Scientist: What stands out at this site on the DUF2293 domain-containing protein from Pedomonas?

Colleague: A methionine, offering its greasy side chain from a helix rich in acidic residues. Both the structures and the binding changes we discuss are computed, not measured.

Scientist: The target sequence is: MASGARQLWAERVRARFPACPGYFRDEIAERLAVRLVPPGLERQAVEEMARSVIRHQLTDYDSLLAEHTLSREEARQIVEMEVEDWLAEWQGGKA

The starting design, a 73-residue minibinder, is: NEGLSPEERKELHKQGIKDHKEIALAFILALKSGKKSKEAVKKQVREDLAKFAEKYPGMERYAENFLKYVDKQ

Computed backbone of the complex, before any changes:
Amino acid sequence: MASGARQLWAERVRARFPACPGYFRDEIAERLAVRLVPPGLERQAVEEMARSVIRHQLTDYDSLLAEHTLSREEARQIVEMEVEDWLAEWQGGKA
Amino acid sequence: NEGLSPEERKELHKQGIKDHKEIALAFILALKSGKKSKEAVKKQVREDLAKFAEKYPGMERYAENFLKYVDKQ
């Protein structure tokens, strides 16, 4: 198992998103642990994975794709405010 | 913000997220339908986003971000 890599990624997620619930932090960390992330891009990778997890698990992104014949870009734009709101909450509710 | 309880602020914020999402969906569907000119659709959404920014102080950045997408269309 990639538990050492998963733990390292979980600590990076916790540092970036200290208010992220453990369930989502662990999901993000698991997905990153099996990826090749170039050195120096870890913060960007954490943020992009967090966005992906939010879109699929905390918005109706998949339903929008299925129901409205939208492109992925269009569906991402429709849910973007929700995604940004979740990210802000996970950072500790800035503003 | 002034005079609102924490729960009232949270509820107003949730409504803002819902309203913005409805604005974005309406814009994209209107563009895809082709029933109105692109410029008429863009004008309407800019007006909607301006009203959104007035109604939800503190959420202006979301309107600003979506306007970047609108301008590219």

How do they meet?

Colleague: The binder's first helix lies across the target's Ile78 and that methionine, Met81, reaching Asp60, Glu74, Glu82 and Asp85. Its third helix touches the target's Gln77 and Met81.

Scientist: Step one is M59N, in a binder loop where Met59 rests on the target's Met81. True or false: the variant binds less tightly than the starting design.

Colleague: False; predicted binding is roughly equal. Asn59 still touches Met81, so methionine seems unnecessary here. The start remains our working design.

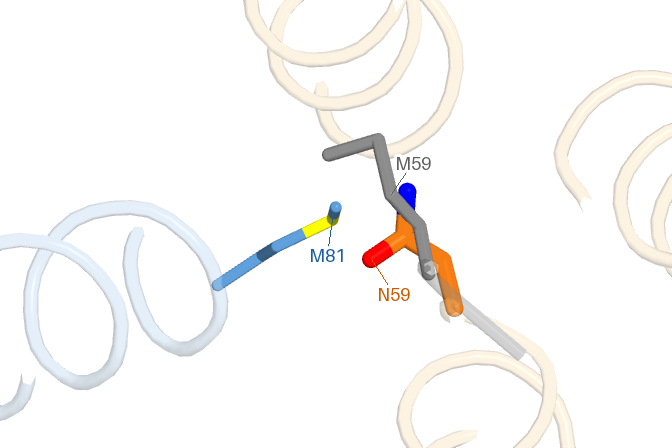
M59N beside the target's Met81, with the old side chain gray, the new one orange and target residues blue. Dashes in these pictures mark polar contacts in a single prediction; only those that persist from model to model count as bonds in the text.

Scientist: The binder's Lys21, in the first helix, forms salt bridges with the target's Asp60 and Glu82 and packs against Ile78. Could K21R weaken the interaction?

Colleague: Unlikely; it is predicted to stay similar. Arg21 keeps only the Asp60 bridge, hinting that the other contacts are dispensable. Lys21 stays.

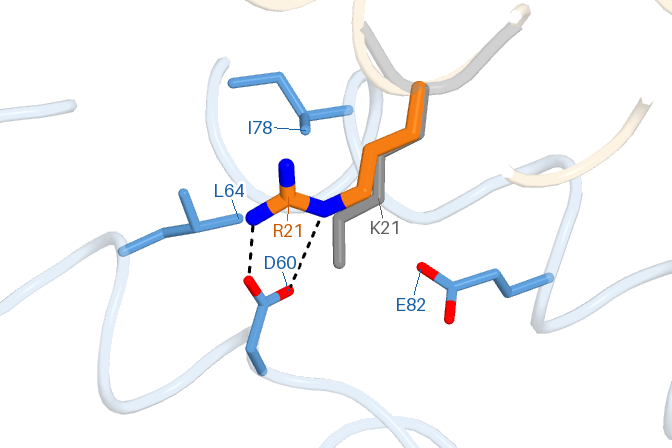
K21R with the target's Asp60, Ile78 and Glu82.

Scientist: The binder's Lys32 touches the target's Leu70 and pairs with Glu74, while Tyr62, in the third helix, covers Met81 and Glu84. Does K32A with Y62K leave binding intact?

Colleague: Yes, essentially untouched in the model. Ala32 has no lasting contact and Lys62 only grazes Met81, so the contacts don't explain the tolerance. Neither edit is kept.

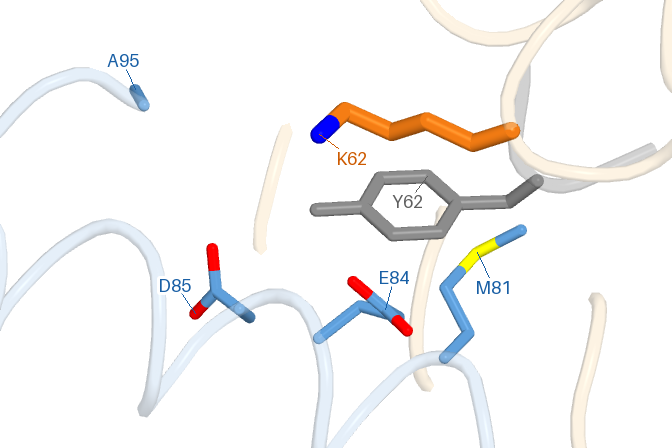
Y62K near the target's Met81, Glu84 and Asp85.

Scientist: His20, in the binder's first helix, leans on the target's Met81. Might H20F be expected to bind more poorly?

Colleague: No; the prediction is better binding, and H20F enters the working design. Phe20 itself merely brushes the target's Ile78, but the binder's Leu25 gains the target's His68 and Leu70, while Ile17 leaves Met81 and Asp85. Perhaps the nonpolar ring changes how the helix sits.

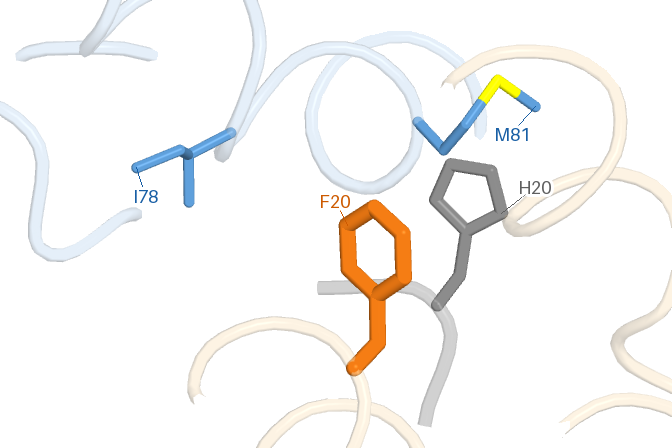
H20F with the target's Ile78 and Met81.

Scientist: The binder's Asn65, in the third helix, touches the target's Met81. True or false: N65F binds less tightly than the working design.

Colleague: False; computed binding is about equal. Phe65 spreads over Gln77, Glu80 and Met81, but the binder's Phe66 loses Gln77, possibly an even trade. Asn65 stays.

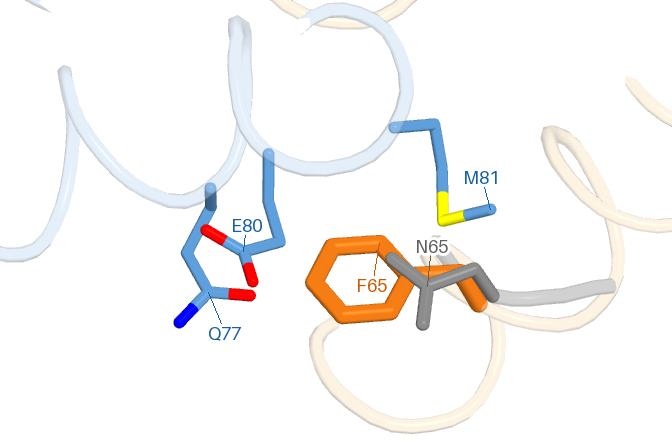
N65F with the target's Gln77, Glu80 and Met81.

Scientist: Now F20A with L25Y. Phe20 grazes the target's Ile78, and Leu25 nestles against His68, Leu70 and Ile78. Could these edits weaken the interaction?

Colleague: Yes, weakening is predicted, so both are dropped. Ala20 touches Met81, Tyr25 keeps only Ile78, and the binder's Arg61 loses its hold on Met81 and Asp85. Removing one ring or crowding in another could be responsible.

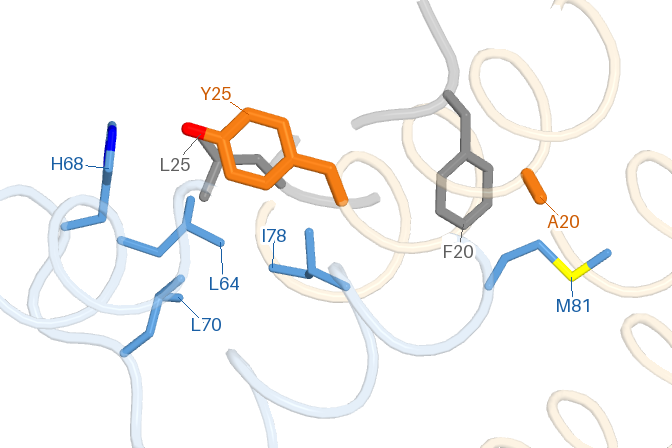
L25Y and F20A with the target's His68, Leu70, Ile78 and Met81.

Scientist: That Arg61, in the third helix, lies on the target's Met81 and pairs with Asp85. Does R61K leave binding intact?

Colleague: Yes, the model shows little change. Lys61 loses the salt bridge and hardly reaches Met81, so that bridge alone probably contributes little. Arg61 stays.

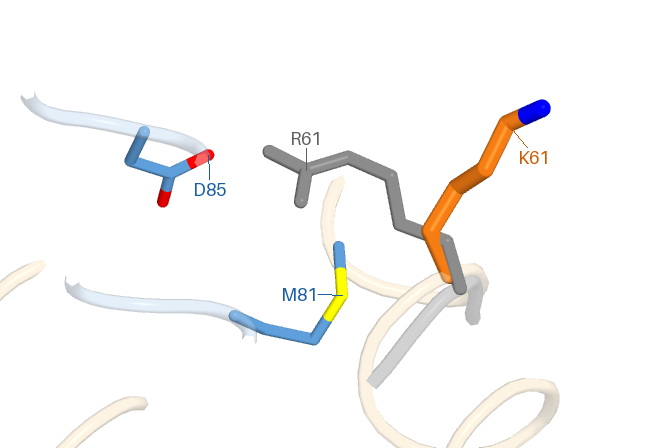
R61K with the target's Met81 and Asp85.

Scientist: K21E reverses the charge of the lysine that bridges the target's Asp60 and Glu82. Might we expect poorer binding?

Colleague: No; predicted binding is similar. Glu21 sits near both acids, which would ordinarily repel it, yet still packs on Asp60 and Ile78. Packing may matter more than charge here. The edit is not kept.

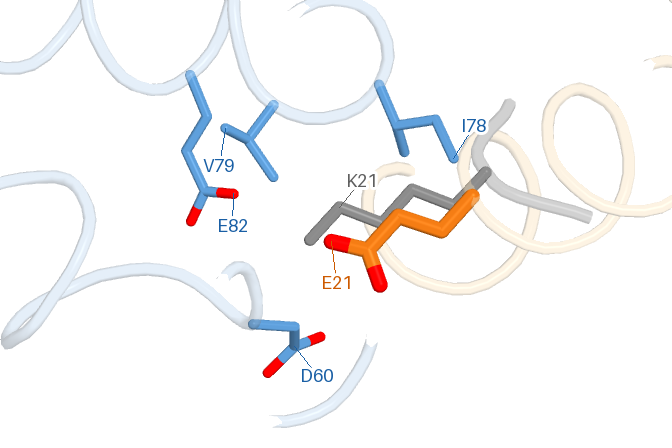
K21E with the target's Asp60, Ile78 and Glu82.

Scientist: The binder's Ile17 touches the target's Glu82, and Asn65 touches Met81. True or false: I17Y with N65S binds less tightly.

Colleague: False; the two designs are predicted to be about level. Tyr17 hydrogen-bonds to Asp60 and Ser65 keeps Met81, but the binder's Lys21 loses its packing and its Glu82 bridge. Gains and losses may cancel, and neither edit is adopted.

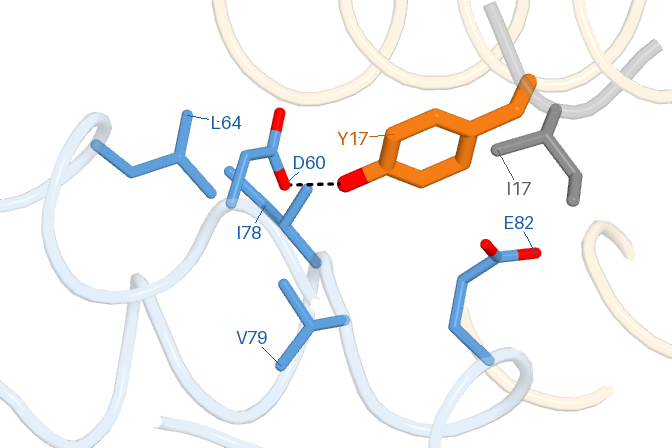
I17Y with the target's Asp60 and Glu82.

Scientist: Take I17R with L25Y, replacing the isoleucine on the target's Glu82 and the leucine on His68, Leu70 and Ile78. Could that weaken the interaction?

Colleague: Yes, the model has it weaker, so we keep neither. Arg17 forms a salt bridge with Glu82, while Tyr25 hydrogen-bonds to Glu67 and leaves His68 and Ile78. Tyr25 has now appeared in two weaker predictions, suggesting a poor fit, though it is never tested alone.

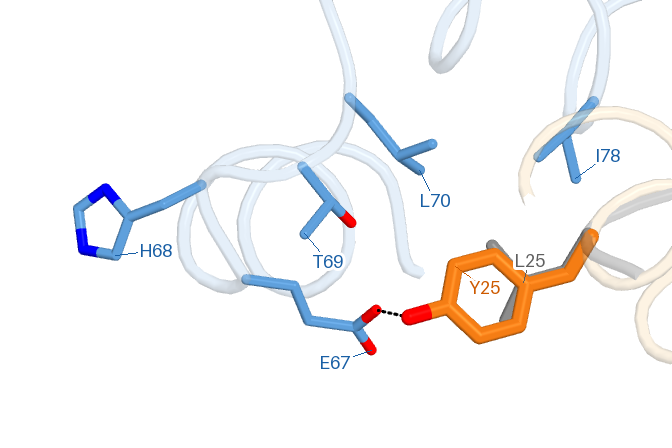
L25Y with the target's Glu67, His68, Leu70 and Ile78.

Scientist: L25M changes that same leucine, and Y62M replaces a tyrosine that now packs on the target's Met81 and hydrogen-bonds to Asp85. Does the pair leave binding intact?

Colleague: No, predicted binding is severely impaired, and both are discarded. Met25 keeps leucine's partners and adds the target's Leu64. Met62 keeps Met81 but cannot replace the hydroxyl's bond, and the binder's Arg61 loses Met81 and Asp85. Losing both links to Asp85 may matter, but Y62K was tolerated in an earlier pair, so the cause is uncertain.

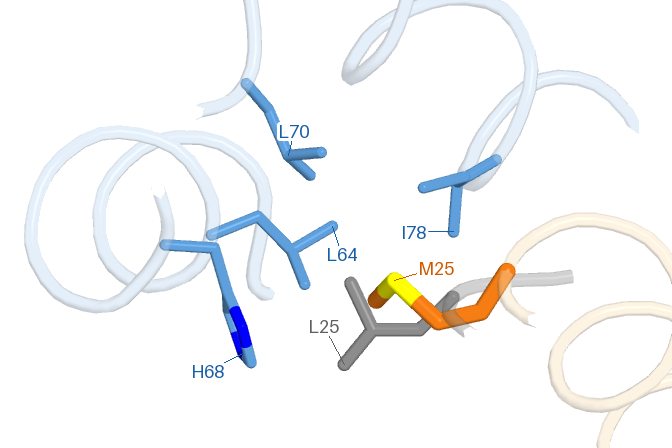
L25M with the target's Leu64, His68, Leu70 and Ile78.

Scientist: L25V shortens the side chain facing the target's His68, Leu70 and Ile78. Might it be expected to bind more poorly?

Colleague: No; computed binding is similar. Val25 reaches only His68, but the binder's Ala24 settles onto Ile78, perhaps compensating. Leu25 stays.

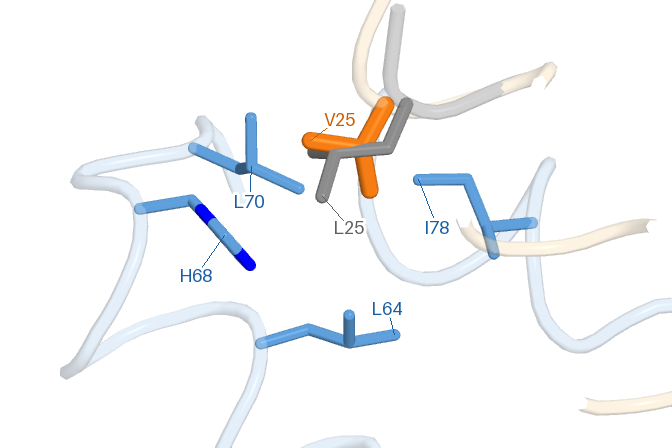
L25V with the target's His68, Leu70 and Ile78.

Scientist: The binder's Ile28 packs on the target's Glu74 and Ile78, and Lys32 on Leu70, with a salt bridge to Glu74. True or false: I28L with K32R binds less tightly.

Colleague: False; the prediction is roughly equal. Leu28 adds Leu70, and Arg32 trades lysine's contacts for hydrogen bonds to the backbone of the target's His68 and Thr69. These look like equivalent arrangements, and the working design is unchanged.

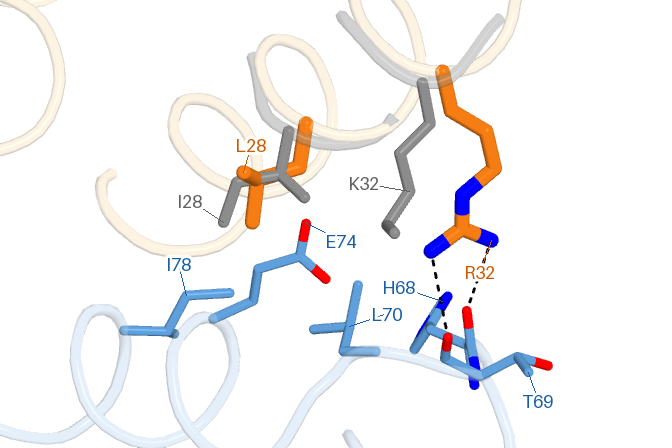
K32R and I28L with the target's His68, Thr69, Leu70, Glu74 and Ile78.

Scientist: Could L25I, reshaping the leucine on the target's His68, Leu70 and Ile78, weaken the interaction?

Colleague: Unlikely; it is modelled as similar. Ile25 touches the target's Leu64 instead, so this patch seems to accept compact nonpolar side chains in several arrangements. We keep Leu25.

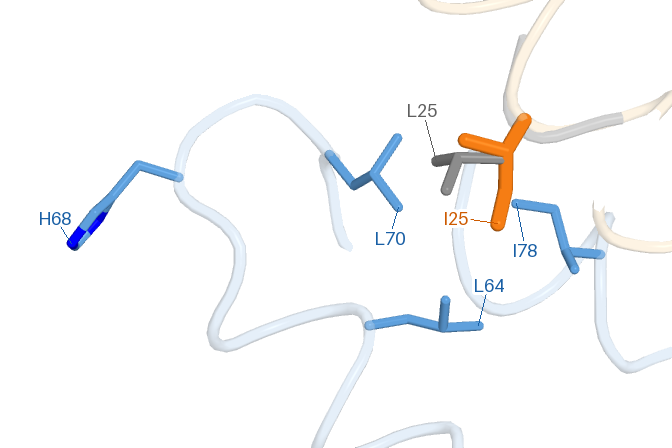
L25I with the target's Leu64, His68, Leu70 and Ile78.

Scientist: Phe20 skims the target's Ile78, while Lys21 packs there and bridges Asp60 and Glu82. Does F20L with K21N leave binding intact?

Colleague: No, it impairs predicted binding, and neither is kept. Leu20 makes no stable contact; Asn21 keeps Ile78 and hydrogen-bonds to Glu82 but loses Asp60. Since position 21 tolerates even charge reversal, I suspect the missing ring, though the edits aren't separated.

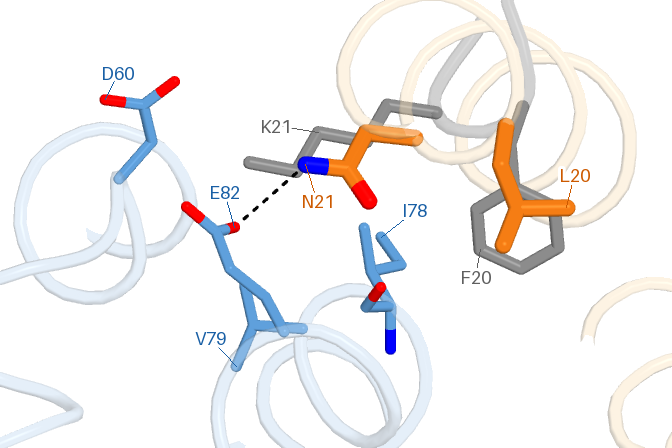
K21N and F20L with the target's Asp60, Ile78 and Glu82.

Scientist: F20H with K21T replaces the same two residues, with the same contacts. Might that bind more poorly?

Colleague: Yes, poorer binding is expected, so both are set aside. His20 returns to the target's Met81, Thr21 touches only Ile78, and the binder's Leu25 loses His68 and Leu70. That resembles step four in reverse, although threonine may contribute.

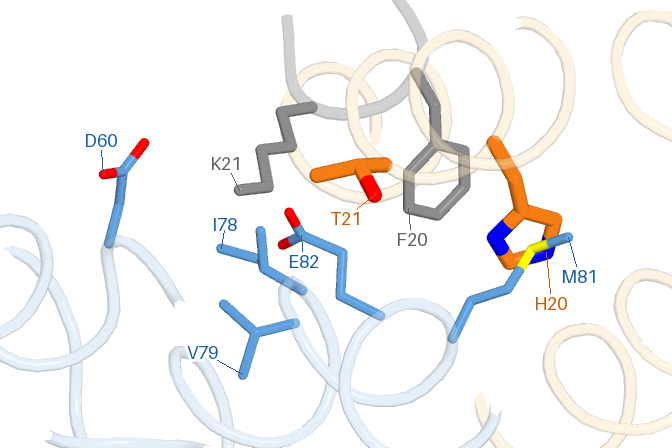
K21T and F20H with the target's Asp60, Ile78, Met81 and Glu82.

Scientist: The binder's His13, early in the first helix, now scarcely reaches the target's Asp85. Lys21 still packs on Asp60 and Ile78 and bridges Asp60 and Glu82. True or false: H13K with K21I binds less tightly.

Colleague: False; it is predicted to bind more tightly, and both edits join the working design. Lys13 forms a salt bridge with Asp85, and Ile21 keeps the packing on Asp60 and Ile78. Lysine's reach and positive charge suit the acid, and isoleucine suits nonpolar Ile78, but we can't assign the gain to either alone.

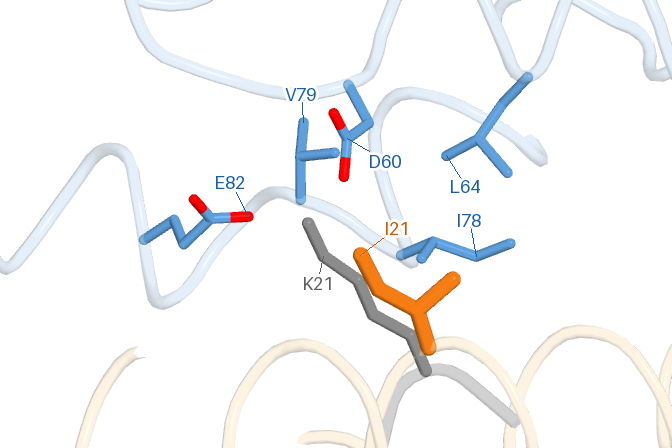
K21I with the target's Asp60, Ile78 and Glu82.

Scientist: Here the binder's Lys32 pairs with the target's Glu74, and Asn65 hydrogen-bonds to Glu80 and touches Met81. Could K32R with N65Y weaken the interaction?

Colleague: Unlikely; predicted binding stays similar. Arg32 keeps Glu74 and adds the His68 and Thr69 backbone. Tyr65 hydrogen-bonds to Gln77 and covers Glu80 and Met81, but the binder's Phe66 loses Gln77, perhaps offsetting that. Neither is kept.

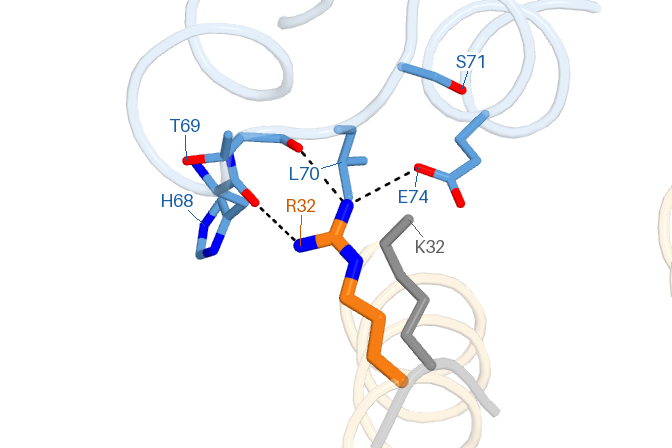
K32R with the target's His68, Thr69 and Glu74.

Scientist: Which design comes out best overall?

Colleague: The one carrying H13K, H20F and K21I. It is predicted to bind far better than the start, with a confidently modelled interface. Its sequence is: NEGLSPEERKELKKQGIKDFIEIALAFILALKSGKKSKEAVKKQVREDLAKFAEKYPGMERYAENFLKYVDKQ

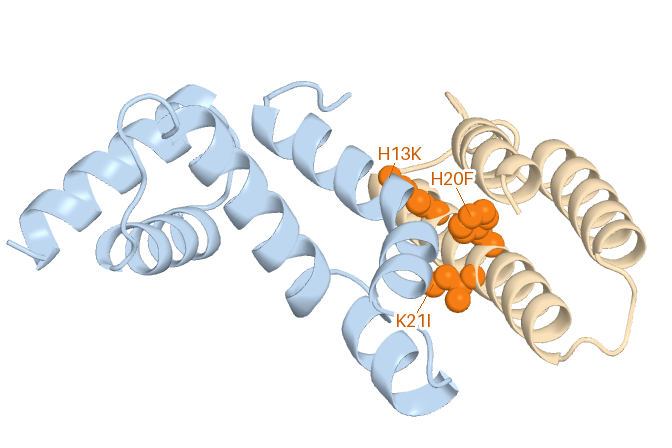
The final complex, with the target pale blue, the binder pale orange and side chains that differ from the start as orange spheres.

Scientist: So what does this target want from a binder?

Colleague: The predictions favor a nonpolar first-helix face, with the binder's Ile21, Ala24 and Ile28 around the target's Ile78 and a compact aliphatic residue at 25 near His68 and Leu70. They favor phenylalanine at 20 despite its slight direct contact. At the edges, the binder's Lys13 and Lys32 meet the target's Asp85 and Glu74. From the third helix, Arg61, Tyr62 and Asn65 surround the target's Met81, with the first two also engaging Asp85, though each position tolerates some substitution.

They argue against replacing Phe20, putting tyrosine at 25, or pairing methionines at 25 and 62, though all those losses come from paired edits. Larger rings at 65 bring no predicted gain, and position 21 need not be positive just because acids lie nearby.